Scientist: The target is the Bacterial Ig-like domain-containing protein from Sporosarcina.

Target sequence: MVKLKWLILLFALTLLTSCGKGNTLQTLTAPSPQQELKSHERGLTFLISEHQYEEGMPLFHTILKNDSQTSYEYGEYYQIEVFKNDEWYTLTHSDSVFYENPRFTNLGYLLAPGKDIQQSFSVETLGVTLVPGQYRLVKIFLKPVAPHYTVILAVPFTVTSKHGIA

Starting minibinder sequence: GLDDFFTKKVKDGNILRINIFKKYEPRVLAVVTVEQLGEDDFDVSVSLLADLDDDLRDFIDYVLDNIDFDEVRDILRQ

Here is the predicted structure of the unmutated complex.
């Protein structure tokens, strides 16, 4: 009797915590330092093929365009930011993402003047699961010849729940 | 601390660029340029793209103090 009563209480407690915590995204505590980002700047354009996705680990098909006379350097890394509390916040992931892939970085490829390229980026690469919400995909470029500067572009997307009640 | 930062190296002819990043910061903070002028002759320079705080300064100093010129030579021969 007493042992069964304690087991029922512990089971109810675990169910409550599971319902409340299983879908929380991990973000940096501080808002993104740049709240206003464009999809076009300095002749660079950042596009995605789809702007609405189901929850989980979406796969993005991206286009990077250079209509300038300057070469820019880019990599395979994309940052994801979520809109909450009227501000953009950076999603976190394992630190191993920064170290283990020599080309999973913000740099390493050249986007020559007049060139368009396509990349694919899977959220699975970050090891995170996206919940319903408003997001933006962020891409960084570097002018590799001095004077050096960075161009940061973003494109918005939304994530909706899968079919049925969440 | 030093583990907030990381580097990525990019070869460009006789120049090795060491790009300095902070985790989750979508910009390059500094570029360390190592130009090979001869077999044992290197020119090292730093370009800042961000304000220099103590942490970034300490990491740049760490990078500069730990340049392996034999490794640079091997990379640039490829």
């Amino acid at each position: 009797m007493v042992k069964l009563k304690w087991l029922i209480l512990l089971f109810a407690l675990t169910l409550l915590t599971s319902c409340g915590k299983g879908n929380t995204l991990q973000t940096l505590t501080a808002p993104s330092p740049q709240q206003e980002l464009k999809s076009h700047e300095r002749g660079l354009t950042f596009l995605i093929s789809e702007h609405q996705y189901e929850e989980g680990m979406p796969l993005f098909h991206t286009i990077l365009k250079n209509d300038s006379q300057t070469s820019y350097e880019y990599g395979e890394y994309y940052q994801i930011e979520v809109f909450k509390n009227d501000e953009w916040y950076t999603l976190t992931h394992s630190d191993s993402v920064f170290y283990e892939n020599p080309r999973f970085t913000n740099l390493g490829y050249l986007l020559a003047p007049g060139k368009d390229i396509q990349q694919s980026f899977s959220v699975e690469t970050l090891g995170v699961t996206l919940v319903p919400g408003q997001y933006r995909l962020v891409k960084i470029f570097l002018k590799p010849v001095a004077p050096h500067y960075t161009v940061i572009l973003a494109v918005p997307f939304t994530v909706t729940s899968k079919h049925g009640i969440a | 601390g030093l583990d907030d930062f990381f580097t990525k190296k990019v070869k460009d002819g006789n120049i090795l660029r060491i790009n300095i990043f902070k985790k989750y910061e979508p910009r390059v903070l500094a570029v360390v340029t190592v130009e090979q002028l001869g077999e044992d002759d290197f020119d090292v320079s730093v370009s800042l793209l961000a304000d220099l705080d103590d942490d970034l300064r300490d990491f740049i100093d760490y990078v500069l103090d730990n340049i392996d010129f034999d490794e640079v030579r091997d990379i640039l021969r490829q």

Every structure and outcome here comes from computation rather than measurement.

How would you categorise the binder changes R17L and E25W together: affinity-enhancing, affinity-reducing or affinity-neutral?

Colleague: Strongly affinity-reducing, by prediction. Binder Arg17, on the second strand, forms a salt bridge with target Glu73 and rests against target Pro144, while binder Glu25, in a loop, only grazes target Gln79. Leucine cannot keep that charge pair, and tryptophan adds considerable bulk. The variant cannot be placed reliably on the target, so either explanation is conjecture. The starting design remains the current lead.

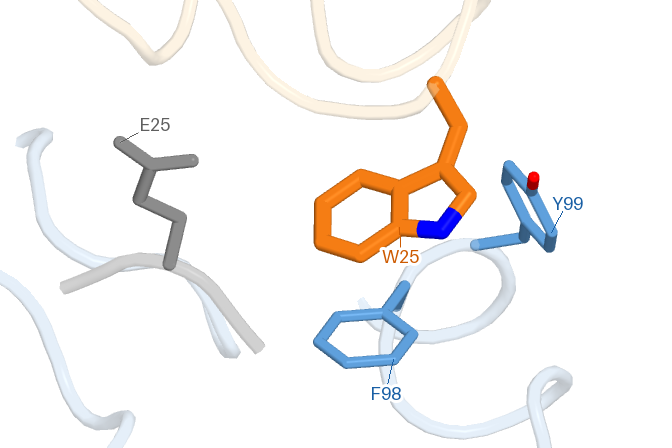
E25W is overlaid on the starting pose near target Phe98 and Tyr99, with the old side chain gray, the new one orange and target residues blue. Dashes in these pictures mark polar contacts in a single prediction; the text goes by what most predictions agree on, which may be fewer bonds.

Scientist: What is your verdict on K8W, V31I and F59Y: a help, a hindrance or neither?

Colleague: A help to predicted binding. On the binder's first strand, Lys8 lies against target Thr105, whereas Trp8 spreads across target Tyr74, Gly75, Asn106 and Ile140. Binder Ile31 keeps valine's contact with target His148 and also reaches Leu142. Position 59 makes no lasting contact either way. Binder Lys9 gains a backbone hydrogen bond to target Gly108, so broader packing may help seat the strand. This variant becomes the current lead.

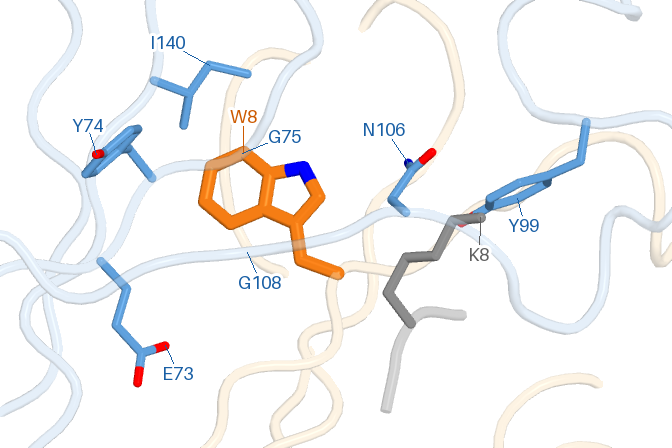
K8W is shown with target Glu73, Tyr74, Gly75, Asn106 and Ile140.

Scientist: Rate Y24R, S47T and Y62F as positive, negative or null for affinity.

Colleague: Negative, the predictions suggest. Binder Tyr24 nestles among target Leu28, Thr90, Thr92 and His93, hydrogen bonding to the His93 backbone. Arginine keeps Leu28 but otherwise turns to target Tyr99 and a salt bridge with Asp95. Binder position 47 loses a faint touch on target His148, and 62 stays out of contact. The new charge pair may be a poor exchange for the ring's fit.

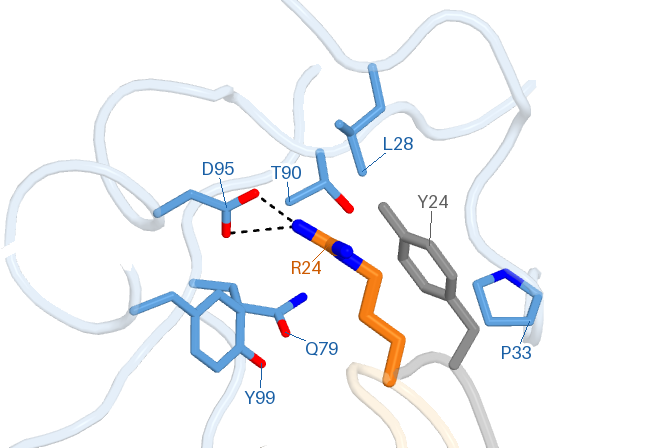
Y24R is shown with target Leu28, Thr90, Asp95 and Tyr99, with the old binder overlaid on the new pose.

Scientist: Does reverting with W8K and I31V help or hurt?

Colleague: It hurts modelled binding. Binder Lys8 merely brushes target Pro102 and Asn106, and neighbouring binder Lys9 loses its backbone hydrogen bonds to target Asn106 and Gly108. Binder Val31 still meets target Leu142 and His148. Since Tyr59 remains, F59Y alone seems insufficient for the earlier gain. The contacts point toward Trp8, though the reversions are not tested separately.

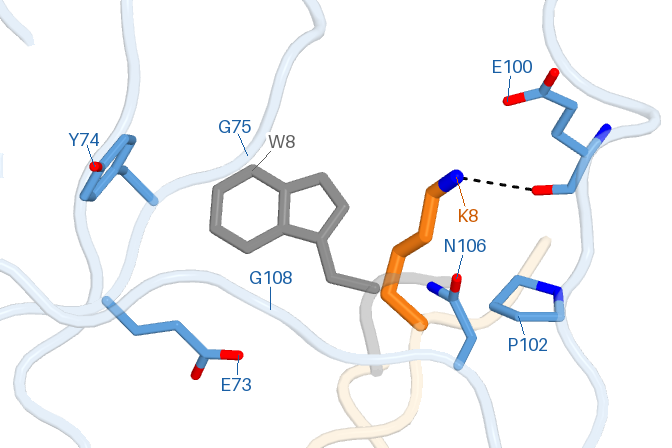
W8K is shown with target Tyr74, Gly75, Pro102 and Asn106.

Scientist: True or false: the variant with F5D, S47N and Y62D binds less tightly than the current lead.

Colleague: False; predicted binding is roughly equal. Binder Phe5 has no stable partner, and Asp5 only skims target Tyr99. Binder Asn47 sits more fully against target His148 than serine does, while position 62 remains unengaged. These positions appear peripheral enough in this pose to accept polar side chains. None of the changes is kept.

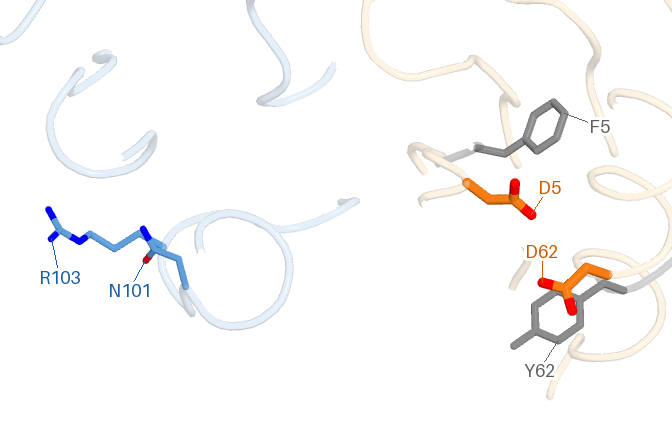
F5D and Y62D are shown with target Asn101 and Arg103.

Scientist: Is it true that D12E, K23E and Y62L would leave binding unaffected?

Colleague: Yes, essentially unaffected in the predictions. Binder Lys23 pairs with target Asp95 and leans on Phe98; glutamate instead meets target Tyr77 and brings a like charge near Asp95. Binder Glu12 keeps aspartate's contact with target Leu110 but approaches the acidic Glu73, and position 62 still has no partner. New contacts from binder Phe21 and Tyr24 to target Tyr77 may offset the repulsion. The current lead stays.

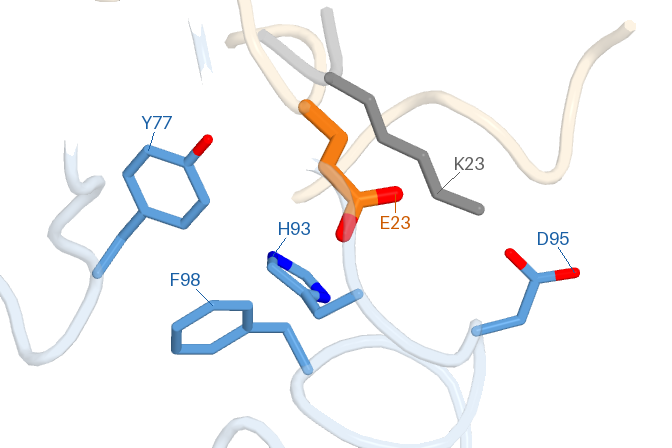
K23E is shown with target Tyr77, His93, Asp95 and Phe98.

Scientist: How would you categorise K9Y with Y24I: enhancing, reducing or neutral for affinity?

Colleague: Affinity-reducing, as computed. Binder Tyr9 loses lysine's contact with target Phe104 but keeps the hydrogen bonds to Asn106 and Gly108, which use only its backbone. Binder Ile24 holds on to target Leu28 alone, giving up Thr90, Thr92 and His93. A short, branched side chain has neither tyrosine's reach nor its hydroxyl, which makes Y24I the likelier cause.

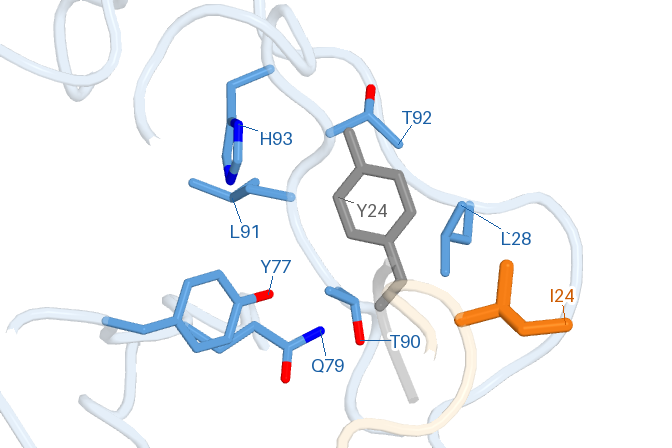
Y24I is shown with target Leu28, Thr90, Thr92 and His93.

Scientist: Could you give me your verdict on W8F, N19R and V28I?

Colleague: A hindrance to predicted binding. Binder Phe8 covers target Gly75 and Gly108 but lacks tryptophan's contacts with Tyr74, Asn106 and Ile140. Binder Arg19 stays against target Leu142 while losing asparagine's hydrogen bond to Glu73, so an opposite charge does not guarantee a salt bridge. Binder Ile28 keeps valine's contacts and adds target Ile140. The losses at 8 and 19 plausibly outweigh that addition.

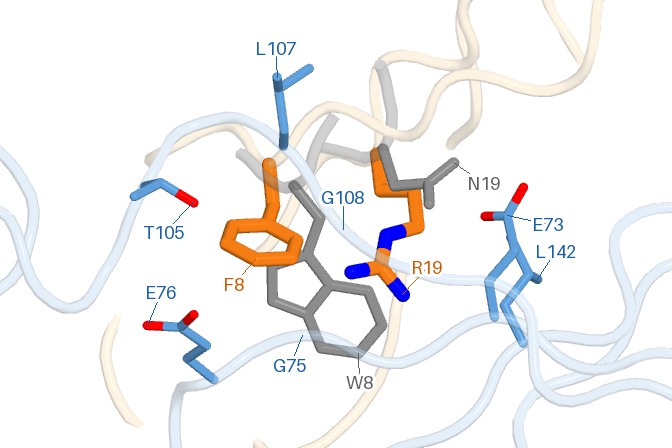
W8F and N19R are shown with target Glu73, Gly75, Gly108 and Leu142.

Scientist: Rate R17N with P26V: positive, negative or null?

Colleague: Negative for predicted affinity, by a wide margin. Binder Asn17 is short and neutral, so the salt bridge to target Glu73 disappears and Pro144 is almost out of reach. Binder Val26 retains proline's contacts with target Ile140 and Ile152 and adds Gln79. The missing salt bridge is the clearest suspect, although removing proline could also loosen the loop.

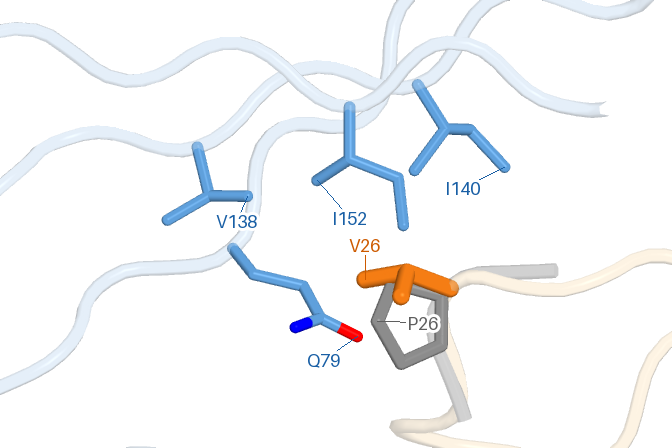
P26V is shown with target Gln79, Val138, Ile140 and Ile152.

Scientist: Does V28I with A50D help or hurt?

Colleague: It helps, according to the predictions. Binder Ile28 sits against target Leu142 as valine does, though without the backbone hydrogen bond to Thr150. Neither alanine nor aspartate at binder position 50 engages the target. Elsewhere, binder Trp8 gains a hydrogen bond to target Glu73, binder Phe21 meets target Leu142, and binder Tyr24 gains a backbone hydrogen bond to target Gln79. The interface may settle around the larger side chain, but the changed residues' own contacts do not explain the gain. This becomes the current lead.

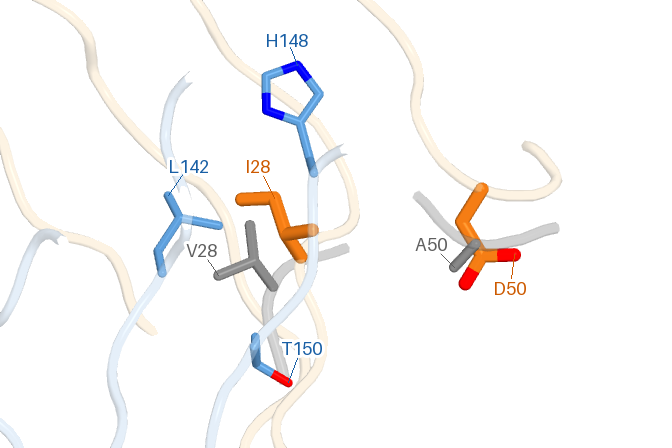
V28I and A50D are shown with target Leu142, His148 and Thr150.

Scientist: True or false: the variant with N19Q, L52D and D61K binds less tightly than the current lead.

Colleague: True, it is predicted to bind far less tightly. Binder Gln19 preserves asparagine's contacts with target Glu73 and Leu142, and binder positions 52 and 61 have no lasting target contact before or after. Yet the binder shifts, and its Trp8 loses target Glu73 and Ile140. The altered charges might disturb the binder's own structure, but the contacts leave the cause open.

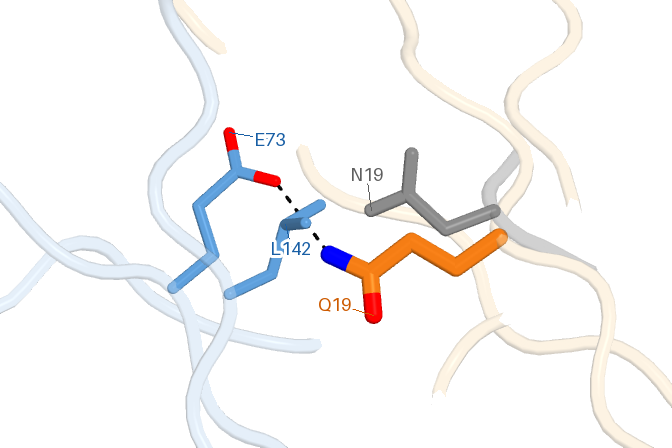
N19Q is shown with target Glu73 and Leu142.

Scientist: Is it true that F6V, Y24F and E25P would leave binding unaffected?

Colleague: No, modelled binding would drop sharply. Binder Val6 loses phenylalanine's contact with target Tyr77. Binder Phe24 touches target Leu28, Gln79 and Thr90, but loses Thr92 and the backbone hydrogen bond to Gln79. Binder Pro25 lies against target Pro33, as glutamate does. Lost aromatic packing, a missing hydroxyl and a more constrained loop could each contribute.

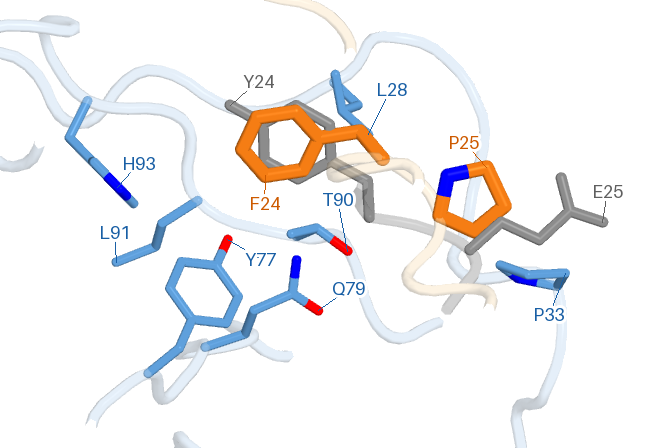
Y24F and E25P are shown with target Leu28, Pro33, Gln79 and Thr90.

Scientist: Which category fits F6Y, F21H and I31H: enhancing, reducing or neutral?

Colleague: Markedly affinity-reducing, by prediction. Binder Tyr6 keeps target Tyr77 and adds Tyr99. Binder Phe21 rests on target Leu142 and Thr150, whereas histidine moves to Tyr77. Binder His31 exchanges isoleucine's packing against target His148 for glancing contacts there and at Leu142 and Pro144. I infer that polar histidines suit the nonpolar surface around target Leu142 poorly.

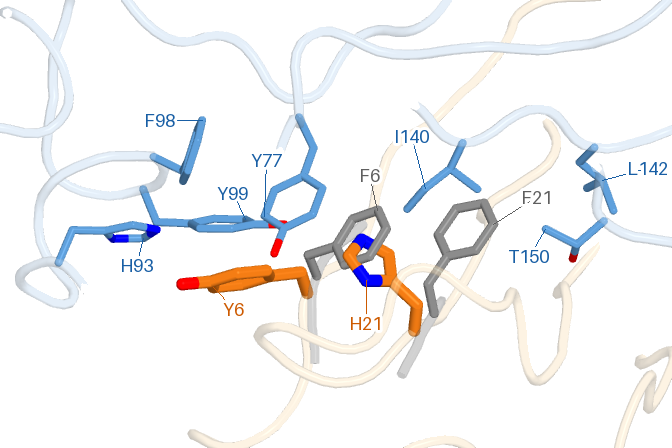
F6Y and F21H are shown with target Tyr77, Tyr99, Leu142 and Thr150.

Scientist: And your verdict on W8F, I31V and L37V: help, hindrance or neither?

Colleague: A hindrance, as modelled. Binder Phe8 retains target Tyr74, Gly75 and Gly108 but loses Ile140 and Leu142, and it has no ring NH to donate a hydrogen bond to Glu73. Binder Val31 lets go of target His148, position 37 remains outside the interface, and the pose moves. Smaller side chains at 8 and 31 seem to cover too little surface.

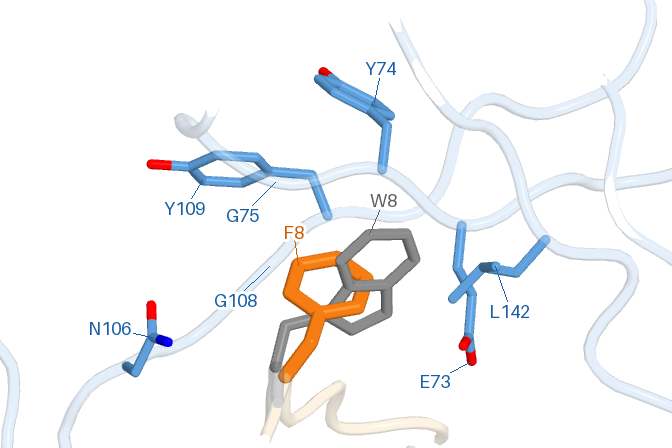
W8F is shown with target Glu73, Tyr74, Gly75, Gly108 and Leu142.

Scientist: Rate F6W, Y24G and R27P for affinity.

Colleague: Strongly negative, the predictions say. Binder Gly24 makes backbone hydrogen bonds to target Gln79 and Thr90, but has no side chain to replace tyrosine's packing. Binder Trp6 adds target Tyr99 to Tyr77, and binder Pro27 meets target Ile152 where arginine only brushes Thr150. The binder also shifts, costing its Trp8 some contacts. Removing the Tyr24 ring is a plausible cause, though glycine and proline may also reshape the loop.

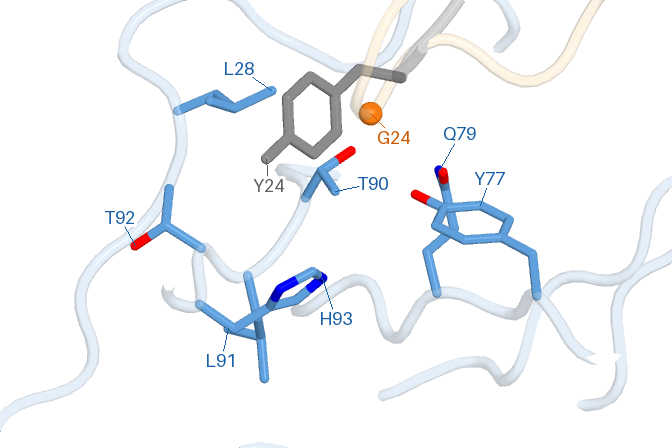
Y24G is shown with target Leu28, Gln79, Thr90 and Thr92.

Scientist: Do K9A, N19Q and E25D help or hurt?

Colleague: They help predicted binding. Binder Ala9 keeps the backbone hydrogen bonds to target Asn106 and Gly108, and binder Gln19 keeps target Glu73 and Leu142. Binder Asp25 leaves target Pro33 and just grazes Gln79. The pose shifts: binder Phe6, Trp8 and Val10 gain target Phe98, Tyr77 and Tyr109 respectively, while Trp8 loses target Glu73 and Gly108. The benefit may lie in that repositioning, with no single change identifiable as its source. It also suggests that N19Q alone does not account for the drop seen alongside L52D and D61K. This is now the current lead.

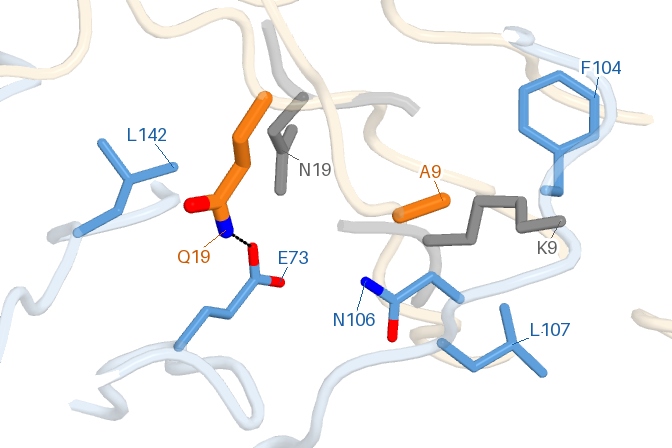
K9A and N19Q are shown with target Glu73, Phe104, Asn106 and Leu142.

Scientist: True or false: reverting with Q19N and I31V gives weaker binding than the current lead.

Colleague: True, it is expected to bind less tightly. Binder Asn19 has the same partners as glutamine, whereas binder Val31 loses isoleucine's contacts with target Leu142 and His148. That implicates the shorter reach at 31, although an effect at 19 cannot be excluded. The current lead stays.

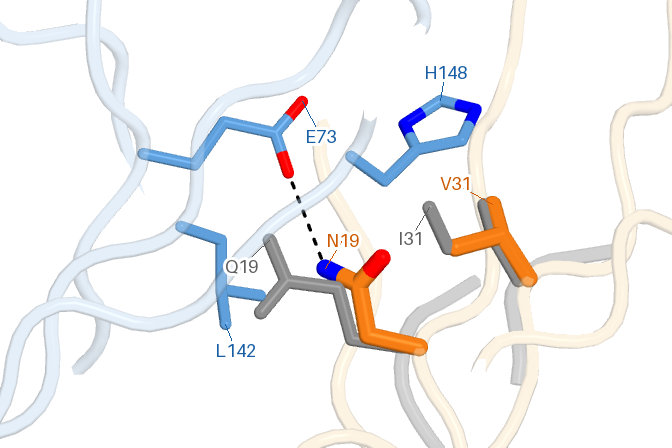
Q19N and I31V are shown with target Glu73, Leu142 and His148.

Scientist: Which design comes out best overall?

Colleague: The one carrying K8W, K9A, N19Q, E25D, V28I, V31I, A50D and F59Y. Its predicted binding is far better than the starting design's, and its interface is modelled with confidence.

Final sequence: GLDDFFTWAVKDGNILRIQIFKKYDPRILAIVTVEQLGEDDFDVSVSLLDDLDDDLRDYIDYVLDNIDFDEVRDILRQ

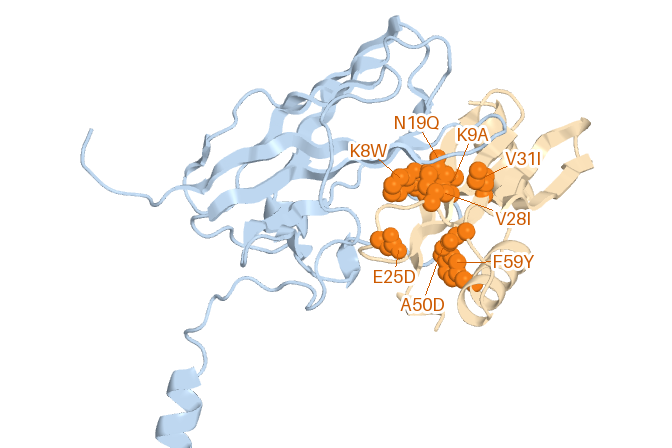
The final complex is shown with the target pale blue, the binder pale orange and the side chains that differ from the start as orange spheres.

Scientist: What does this target want from a binder?

Colleague: The predictions favor a first strand whose backbone at position 9 pairs with target Asn106 and Gly108, for which alanine suffices. Beside it, they favor binder Trp8 across target Tyr74, Gly75 and Tyr77, with binder Phe6 against target Tyr77 and Phe98. Target Glu73 is best served by binder Arg17 and an amide side chain at 19. In the loop, binder Tyr24 fits among target Leu28, Thr90, Thr92 and His93.

They also favor nonpolar binder residues, Phe21, Pro26, Ile28 and Ile31, over the target surface formed by Ile140, Leu142, His148 and Ile152. In the final model, binder Asp68 and Glu71 pair with target Arg103, and binder Leu16, Ile18, Ile67, Val72 and Ile75 surround target Phe104, though no variant tests those positions.

The predictions argue against shrinking binder Trp8 or Ile31, replacing Tyr24, neutralising Arg17, or putting histidines at 21 and 31. Because the changes come in groups, each preference is an inference, firmest where different variants agree.